User: The target is a putative toxin-antitoxin system antitoxin component (TIGR02293 family) from Xanthomonadales.

Target sequence: MSAVAVDVSRFLQSNRSTARFRVPATALQFDALLRKGLALSVADAAVATLGIPRERLARLLRVSPSTLERRFKDKADLTGAEADALYRIIGVLGVAQRVLVSDENVRSWMARPQPGLGGRVPLDLIDNAAGTEAVTLLLEQIYHGIVP

Starting minibinder: MRIDELLEDFINEIFAAGPDARRLRDIYNRYLMKFIDAYTAGPLTEEEEGFMSIARELLPALDALLEAGVPPEDYEEFMRIVRELRDRFRRVRG

The two are predicted to dock like this:
Amino acid sequence: MSAVAVDVSRFLQSNRSTARFRVPATALQFDALLRKGLALSVADAAVATLGIPRERLARLLRVSPSTLERRFKDKADLTGAEADALYRIIGVLGVAQRVLVSDENVRSWMARPQPGLGGRVPLDLIDNAAGTEAVTLLLEQIYHGIVP
Amino acid sequence: MRIDELLEDFINEIFAAGPDARRLRDIYNRYLMKFIDAYTAGPLTEEEEGFMSIARELLPALDALLEAGVPPEDYEEFMRIVRELRDRFRRVRG
Repeated sequence: MSAVAVDVSRFLQSNRSTARFRVPATALQFDALLRKGLALSVADAAVATLGIPRERLARLLRVSPSTLERRFKDKADLTGAEADALYRIIGVLGVAQRVLVSDENVRSWMARPQPGLGGRVPLDLIDNAAGTEAVTLLLEQIYHGIVP
Repeated sequence: MRIDELLEDFINEIFAAGPDARRLRDIYNRYLMKFIDAYTAGPLTEEEEGFMSIARELLPALDALLEAGVPPEDYEEFMRIVRELRDRFRRVRG
């Protein structure tokens, strides 16, 4: 299981409503997941963990707030680019949970300017792959105590 | 807050909590963030690294105790470690 899959699994296991989801083990299984869709319960788990409104999650997924709200009203799973973005976000949330332990710490850390990110706020960076990687790398550095 | 003061407060709260799992979990969560914030605020002096080194031993020991559910034998061993680290803290501080 890839390192990303381990941290995604950690996030999913941390919430009763998502604990039963199977994490894809291969690229083809991941493609199939994106086509089939991620359950909206995963989006709600991310919202709850971050302590943000669904409108803010819409910005992280790069969809309009009205589009995301319609998904919830229609109970429509997230597919394609939306699912891909959500999977990326829950991956970094899994890392944050491993490093910071409590959801209170995750919420606080993600919402504050970080010196290791040049004063940028992690929540503002995880709306794309590069920013998410930067946040992930900082969390890993903290976890391993690398700053001598 | 200075890292030596932070470490002293952490140790004192551990002693005050006793084997109370809820209190120890709260202490762990709060001080983990405080040490992370101190660690990432900027370069540490040699003295500050000394105190941080003690924190790096204490935090995982407390985490392991909490993951075990604070059994009495584990708590006794943990507190033995805490006392040894407090002695080292006092030597580093002067």

All structures and binding changes here are computed predictions, unconfirmed by measurement.

What does methionine in place of the binder's Glu49 do?

Expert: It is predicted to leave binding about the same. Neither side chain makes lasting contact with the target from this spot on helix 3, and the starting design remains the parent sequence.

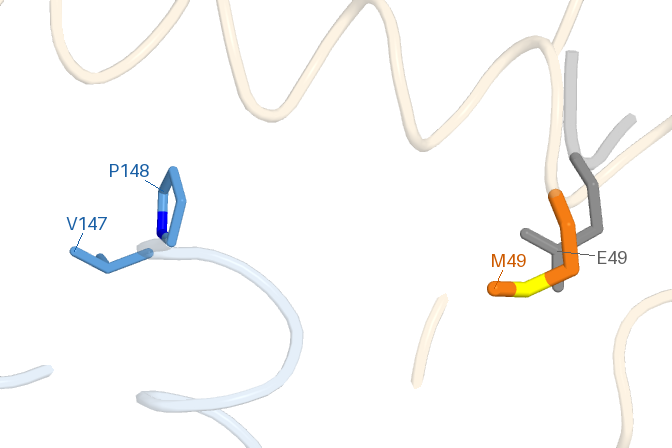
Methionine in place of Glu49, with the old side chain gray, the new one orange, and target residues Val147 and Pro148 blue. Dashes in these pictures mark polar contacts in a single prediction; a bond that most other predictions lack is treated as absent in the text.

User: What about isoleucine in place of Tyr28 and glutamate in place of Asp37?

Expert: This candidate is predicted to weaken binding, so the parent sequence stays. On helix 2, position 28 loses its packing against target Val101, while Glu37 keeps the salt bridge to target Arg112. Either the lost packing or the longer acidic side chain could be responsible.

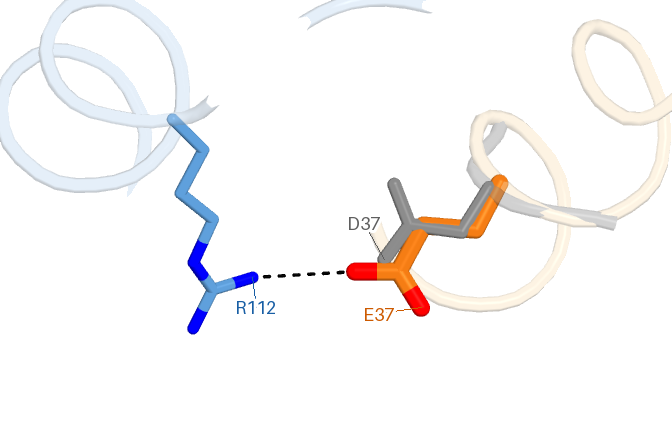
Glutamate in place of Asp37, with target Arg112.

User: And threonine in place of Asn29, with tyrosine in place of Met33?

Expert: The pair is predicted to diminish binding sharply and is dropped. On helix 2, position 29 keeps its backbone hydrogen bond with target Asn105. Tyr33 retains methionine's packing against target Asn105 and Trp109 and adds hydrogen bonds to the target's Ser108, Arg112 and Trp109 backbone. However, binder Tyr39 loses contact with target Gly145, so accommodating the ring may shift the helix.

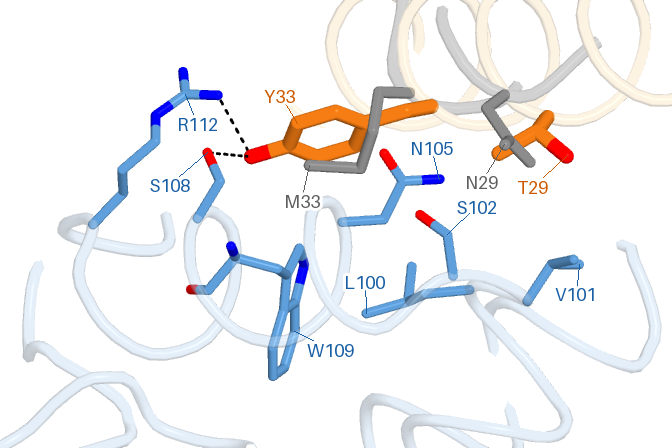
Threonine in place of Asn29 and tyrosine in place of Met33, with target Asn105, Ser108, Trp109 and Arg112.

User: How does glutamate in place of both Asn29 and Ser53 fare?

Expert: It is predicted to strengthen binding, and both substitutions enter the parent sequence. Glu29 keeps the backbone hydrogen bond with target Asn105 and also reaches target Ser102. Position 53, on helix 3, has no stable target contact before or after. The longer reach at 29 is a plausible cause, though the two effects cannot be separated.

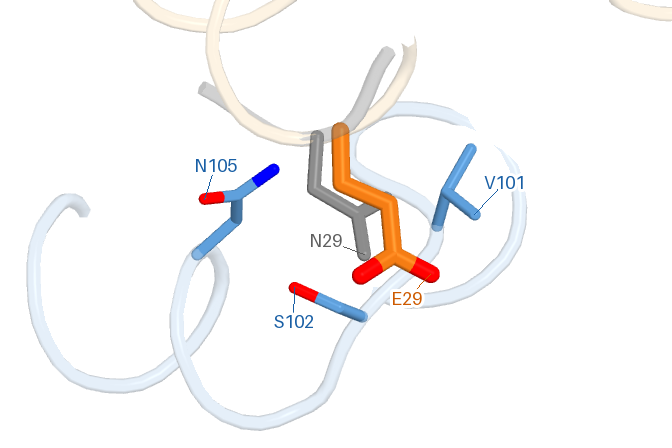
Glutamate in place of Asn29, with target Val101, Ser102 and Asn105.

User: What happens with lysine in place of Asp63?

Expert: This is predicted to boost binding and is carried forward. Aspartate has no steady partner on the target, whereas lysine grazes target Tyr143 and Val147 from helix 3. Binder Tyr28 and Pro60 lose their packing against target Val101 and Pro148, respectively, so contacts alone explain little. A positive charge may better suit the target's nearby C-terminal carboxylate.

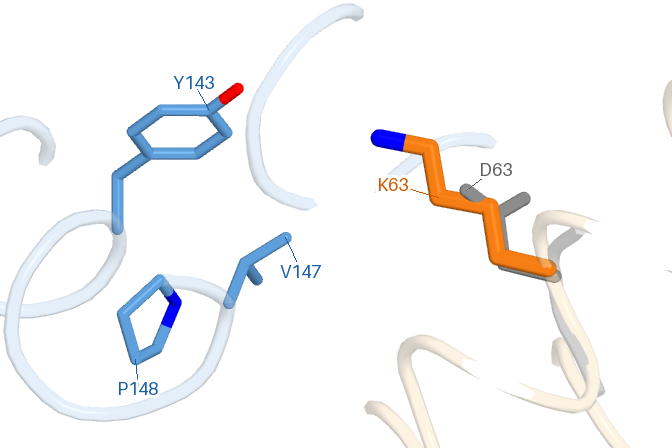
Lysine in place of Asp63, with target Tyr143, Val147 and Pro148.

User: What about methionine in place of Ile36 and isoleucine in place of Pro60?

Expert: Together they are predicted to weaken binding greatly, and neither is kept. Ile36 on helix 2 rests against target Ile142, while methionine also reaches target Leu100, Trp109 and Ile146. On helix 3, position 60 goes from brushing target Val147 to pressing against Pro148. The added contacts may reflect crowding of a close fit.

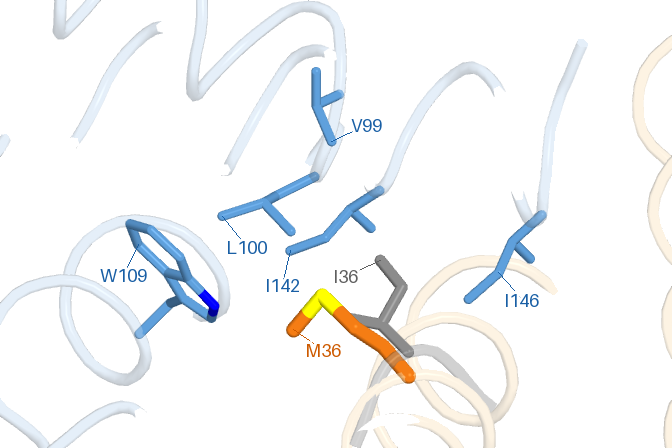
Methionine in place of Ile36, with target Leu100, Trp109, Ile142 and Ile146.

User: And leucine in place of Met33, with glycine in place of Pro60?

Expert: This candidate is predicted to strengthen binding and becomes the parent sequence. Leu33 preserves the packing against target Asn105 and Trp109 with a less flexible side chain. Gly60 only skims target Pro148, but binder Leu59 now sits against that residue and binder Lys63 hydrogen-bonds to its backbone. Removing proline may let helix 3 settle against the target's tail, although either substitution could supply the gain.

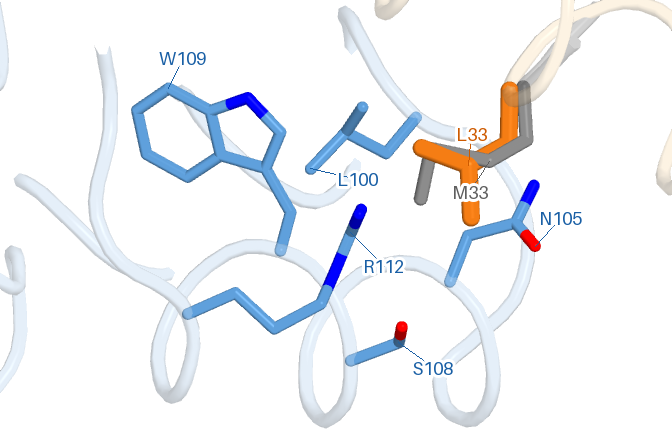
Leucine in place of Met33, with target Asn105 and Trp109.

User: What comes of tyrosine in place of Arg56 and phenylalanine in place of Gly60?

Expert: They are predicted to diminish binding severely and are set aside. On helix 3, Tyr56 still meets target Ile146 but lacks arginine's hydrogen bond to the backbone of target Gly145. Phe60 lies against target Pro148, and binder Lys63 loses its hydrogen bond there. Aromatic bulk seems a poor trade for these polar interactions.

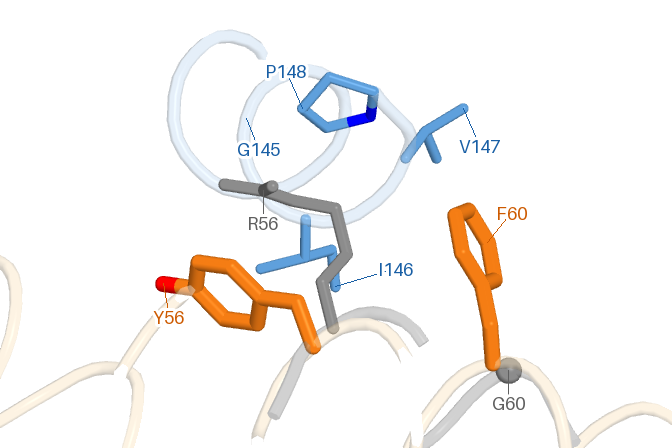
Tyrosine in place of Arg56 and phenylalanine in place of Gly60, with target Gly145 through Pro148.

User: How about tryptophan in place of Leu59?

Expert: It is predicted to weaken binding, so leucine stays. This helix 3 position switches from target Pro148 to Ile146, and binder Lys63 no longer hydrogen-bonds to target Pro148. The large ring probably fits less well beside the target's tail.

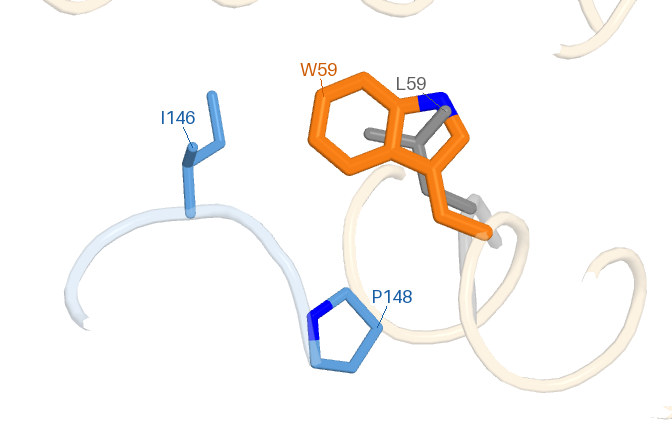
Tryptophan in place of Leu59, with target Ile146 and Pro148.

User: And aspartate in place of Asn12?

Expert: Predicted binding is essentially unchanged, and the parent sequence stands. This helix 1 position lies away from the target, and neither residue engages it.

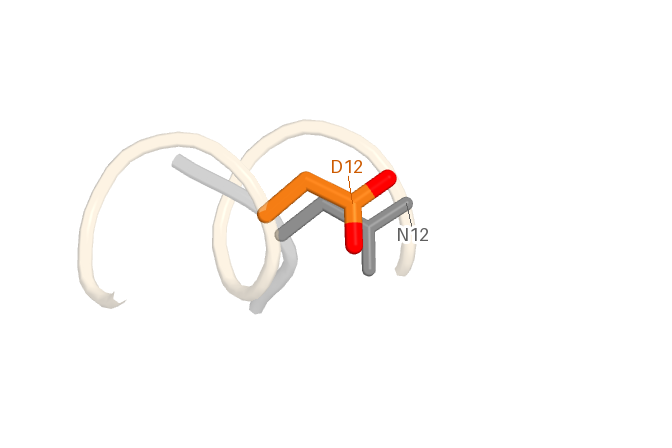
Aspartate in place of Asn12, with no target residue near enough to draw.

User: What does phenylalanine in place of Tyr39 do?

Expert: It is predicted to make little difference to binding and is not adopted. Either ring reaches from helix 2 to cover target Gly145 and Ile146, suggesting that the hydroxyl is dispensable.

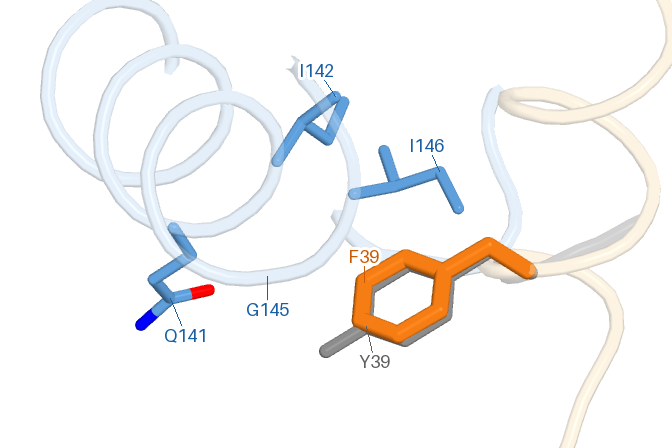
Phenylalanine in place of Tyr39, with target Gln141, Ile142, Gly145 and Ile146.

User: What about methionine in place of Leu32 and valine in place of Ile36?

Expert: Binding is predicted to hold roughly level, so the parent sequence is retained. On helix 2, position 32 keeps target Val101 but trades Leu100 for Val147, while Val36 adds target Leu100 and Ile146 to Ile142. Binder Tyr28 regains target Val101, and binder Lys63 loses its hydrogen bond to target Pro148. These gains and losses may cancel.

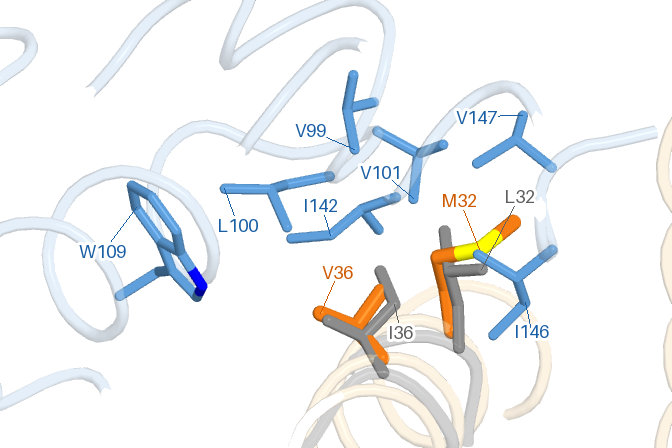
Methionine in place of Leu32 and valine in place of Ile36, with target Leu100, Val101, Ile142, Ile146 and Val147.

User: And glutamate in place of Asp37, with glutamine in place of Arg56?

Expert: This candidate is predicted to diminish binding and is discarded. Glu37 maintains the salt bridge to target Arg112. Gln56 stays against target Ile146 but, being shorter, misses the hydrogen bond to the backbone of target Gly145. That loss is a likely cause, though glutamate may carry its own cost.

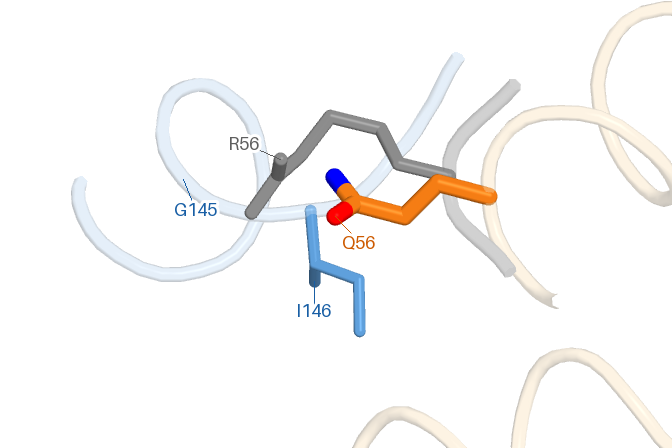
Glutamine in place of Arg56, with target Gly145 and Ile146.

User: How do threonine in place of Asp37 and methionine in place of Leu59 fare?

Expert: They are predicted to leave binding much as it is, and neither is carried forward. Thr37 replaces the salt bridge to target Arg112 with a hydrogen bond, and Met59 contacts target Pro148 as leucine does. A neutral polar group at 37 appears sufficient, at least in this pairing.

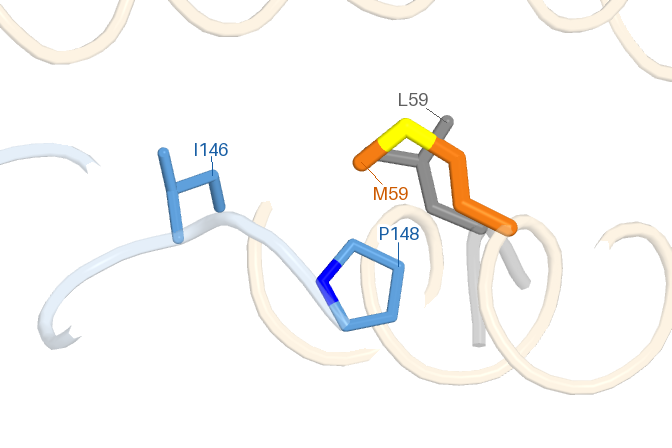
Methionine in place of Leu59, with target Ile146 and Pro148.

User: What happens with aspartate in place of Glu29 and leucine in place of Ile36?

Expert: The pair is predicted to weaken binding drastically and is rejected. The binder cannot be placed reliably on the target, so its new contacts are unknown. In the parent sequence, Glu29 meets target Val101, Ser102 and Asn105, and Ile36 meets target Ile142. Shorter reach at 29 or different branching at 36 might spoil that fit.

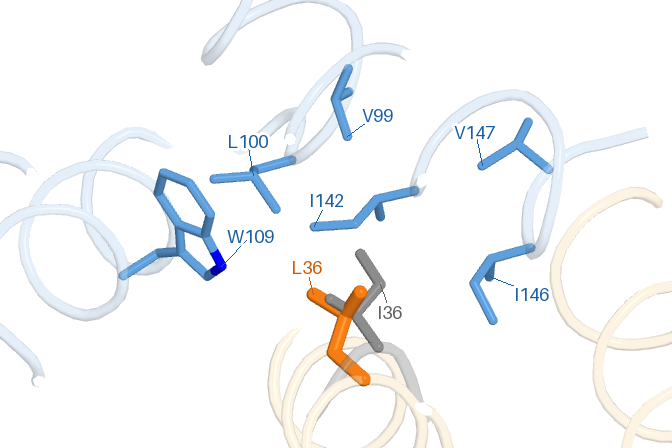
Leucine in place of Ile36, with target Leu100, Trp109, Ile142 and Ile146.

User: And aspartate in place of Leu33, with tyrosine in place of Met52?

Expert: These are predicted to diminish binding greatly, so the parent sequence stays. The modelled arrangement is too uncertain to assign new contacts. Leu33 had packed against target Asn105 and Trp109, and Met52 on helix 3 against target Ile146. Burying a charge at 33 or forcing a rigid ring in at 52 could each be costly.

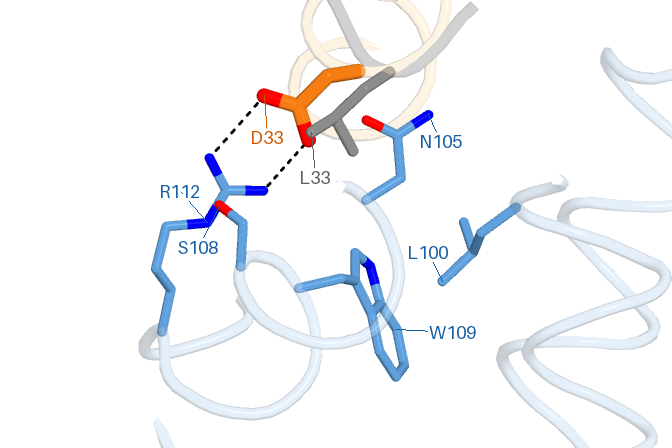
Aspartate in place of Leu33, with target Asn105 and Trp109.

User: Which design is best overall, and what does this target want from a binder?

Expert: The best carries Glu29, Leu33, Glu53, Gly60 and Lys63, which together are predicted to strengthen binding greatly over the start, with a confidently modelled interface.

Final sequence: MRIDELLEDFINEIFAAGPDARRLRDIYERYLLKFIDAYTAGPLTEEEEGFMEIARELLGALKALLEAGVPPEDYEEFMRIVRELRDRFRRVRG

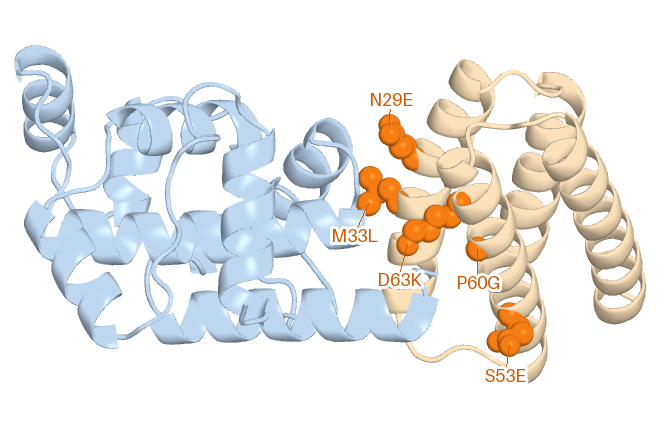
The whole final complex, with the target pale blue, the binder pale orange and side chains that differ from the start as orange spheres.

The predictions favor a nonpolar face across two helices, edged with polar contacts. On helix 2, binder Leu32 covers target Leu100 and Val101, Leu33 meets target Asn105 and Trp109, and Ile36 and Thr40 meet target Ile142. Around them, the favored binder has glutamate at 29 beside target Ser102, aspartate or possibly threonine at 37 for target Arg112, and tyrosine or phenylalanine at 39 over target Gly145 and Ile146.

Helix 3 holds the target's tail. Here the predictions favor methionine at 52 against target Ile146, arginine at 56 reaching the backbone of target Gly145, and, around target Pro148, leucine or methionine at 59, glycine at 60 and lysine at 63.

They disfavor tryptophan at binder position 59. With less certainty, because these substitutions come in pairs, they also argue against tyrosine or aspartate at 33, methionine or leucine at 36, glutamate at 37, replacing Arg56, and bulk at 60. Side chains that preserve the fit of both helices appear to matter more than extra contacts.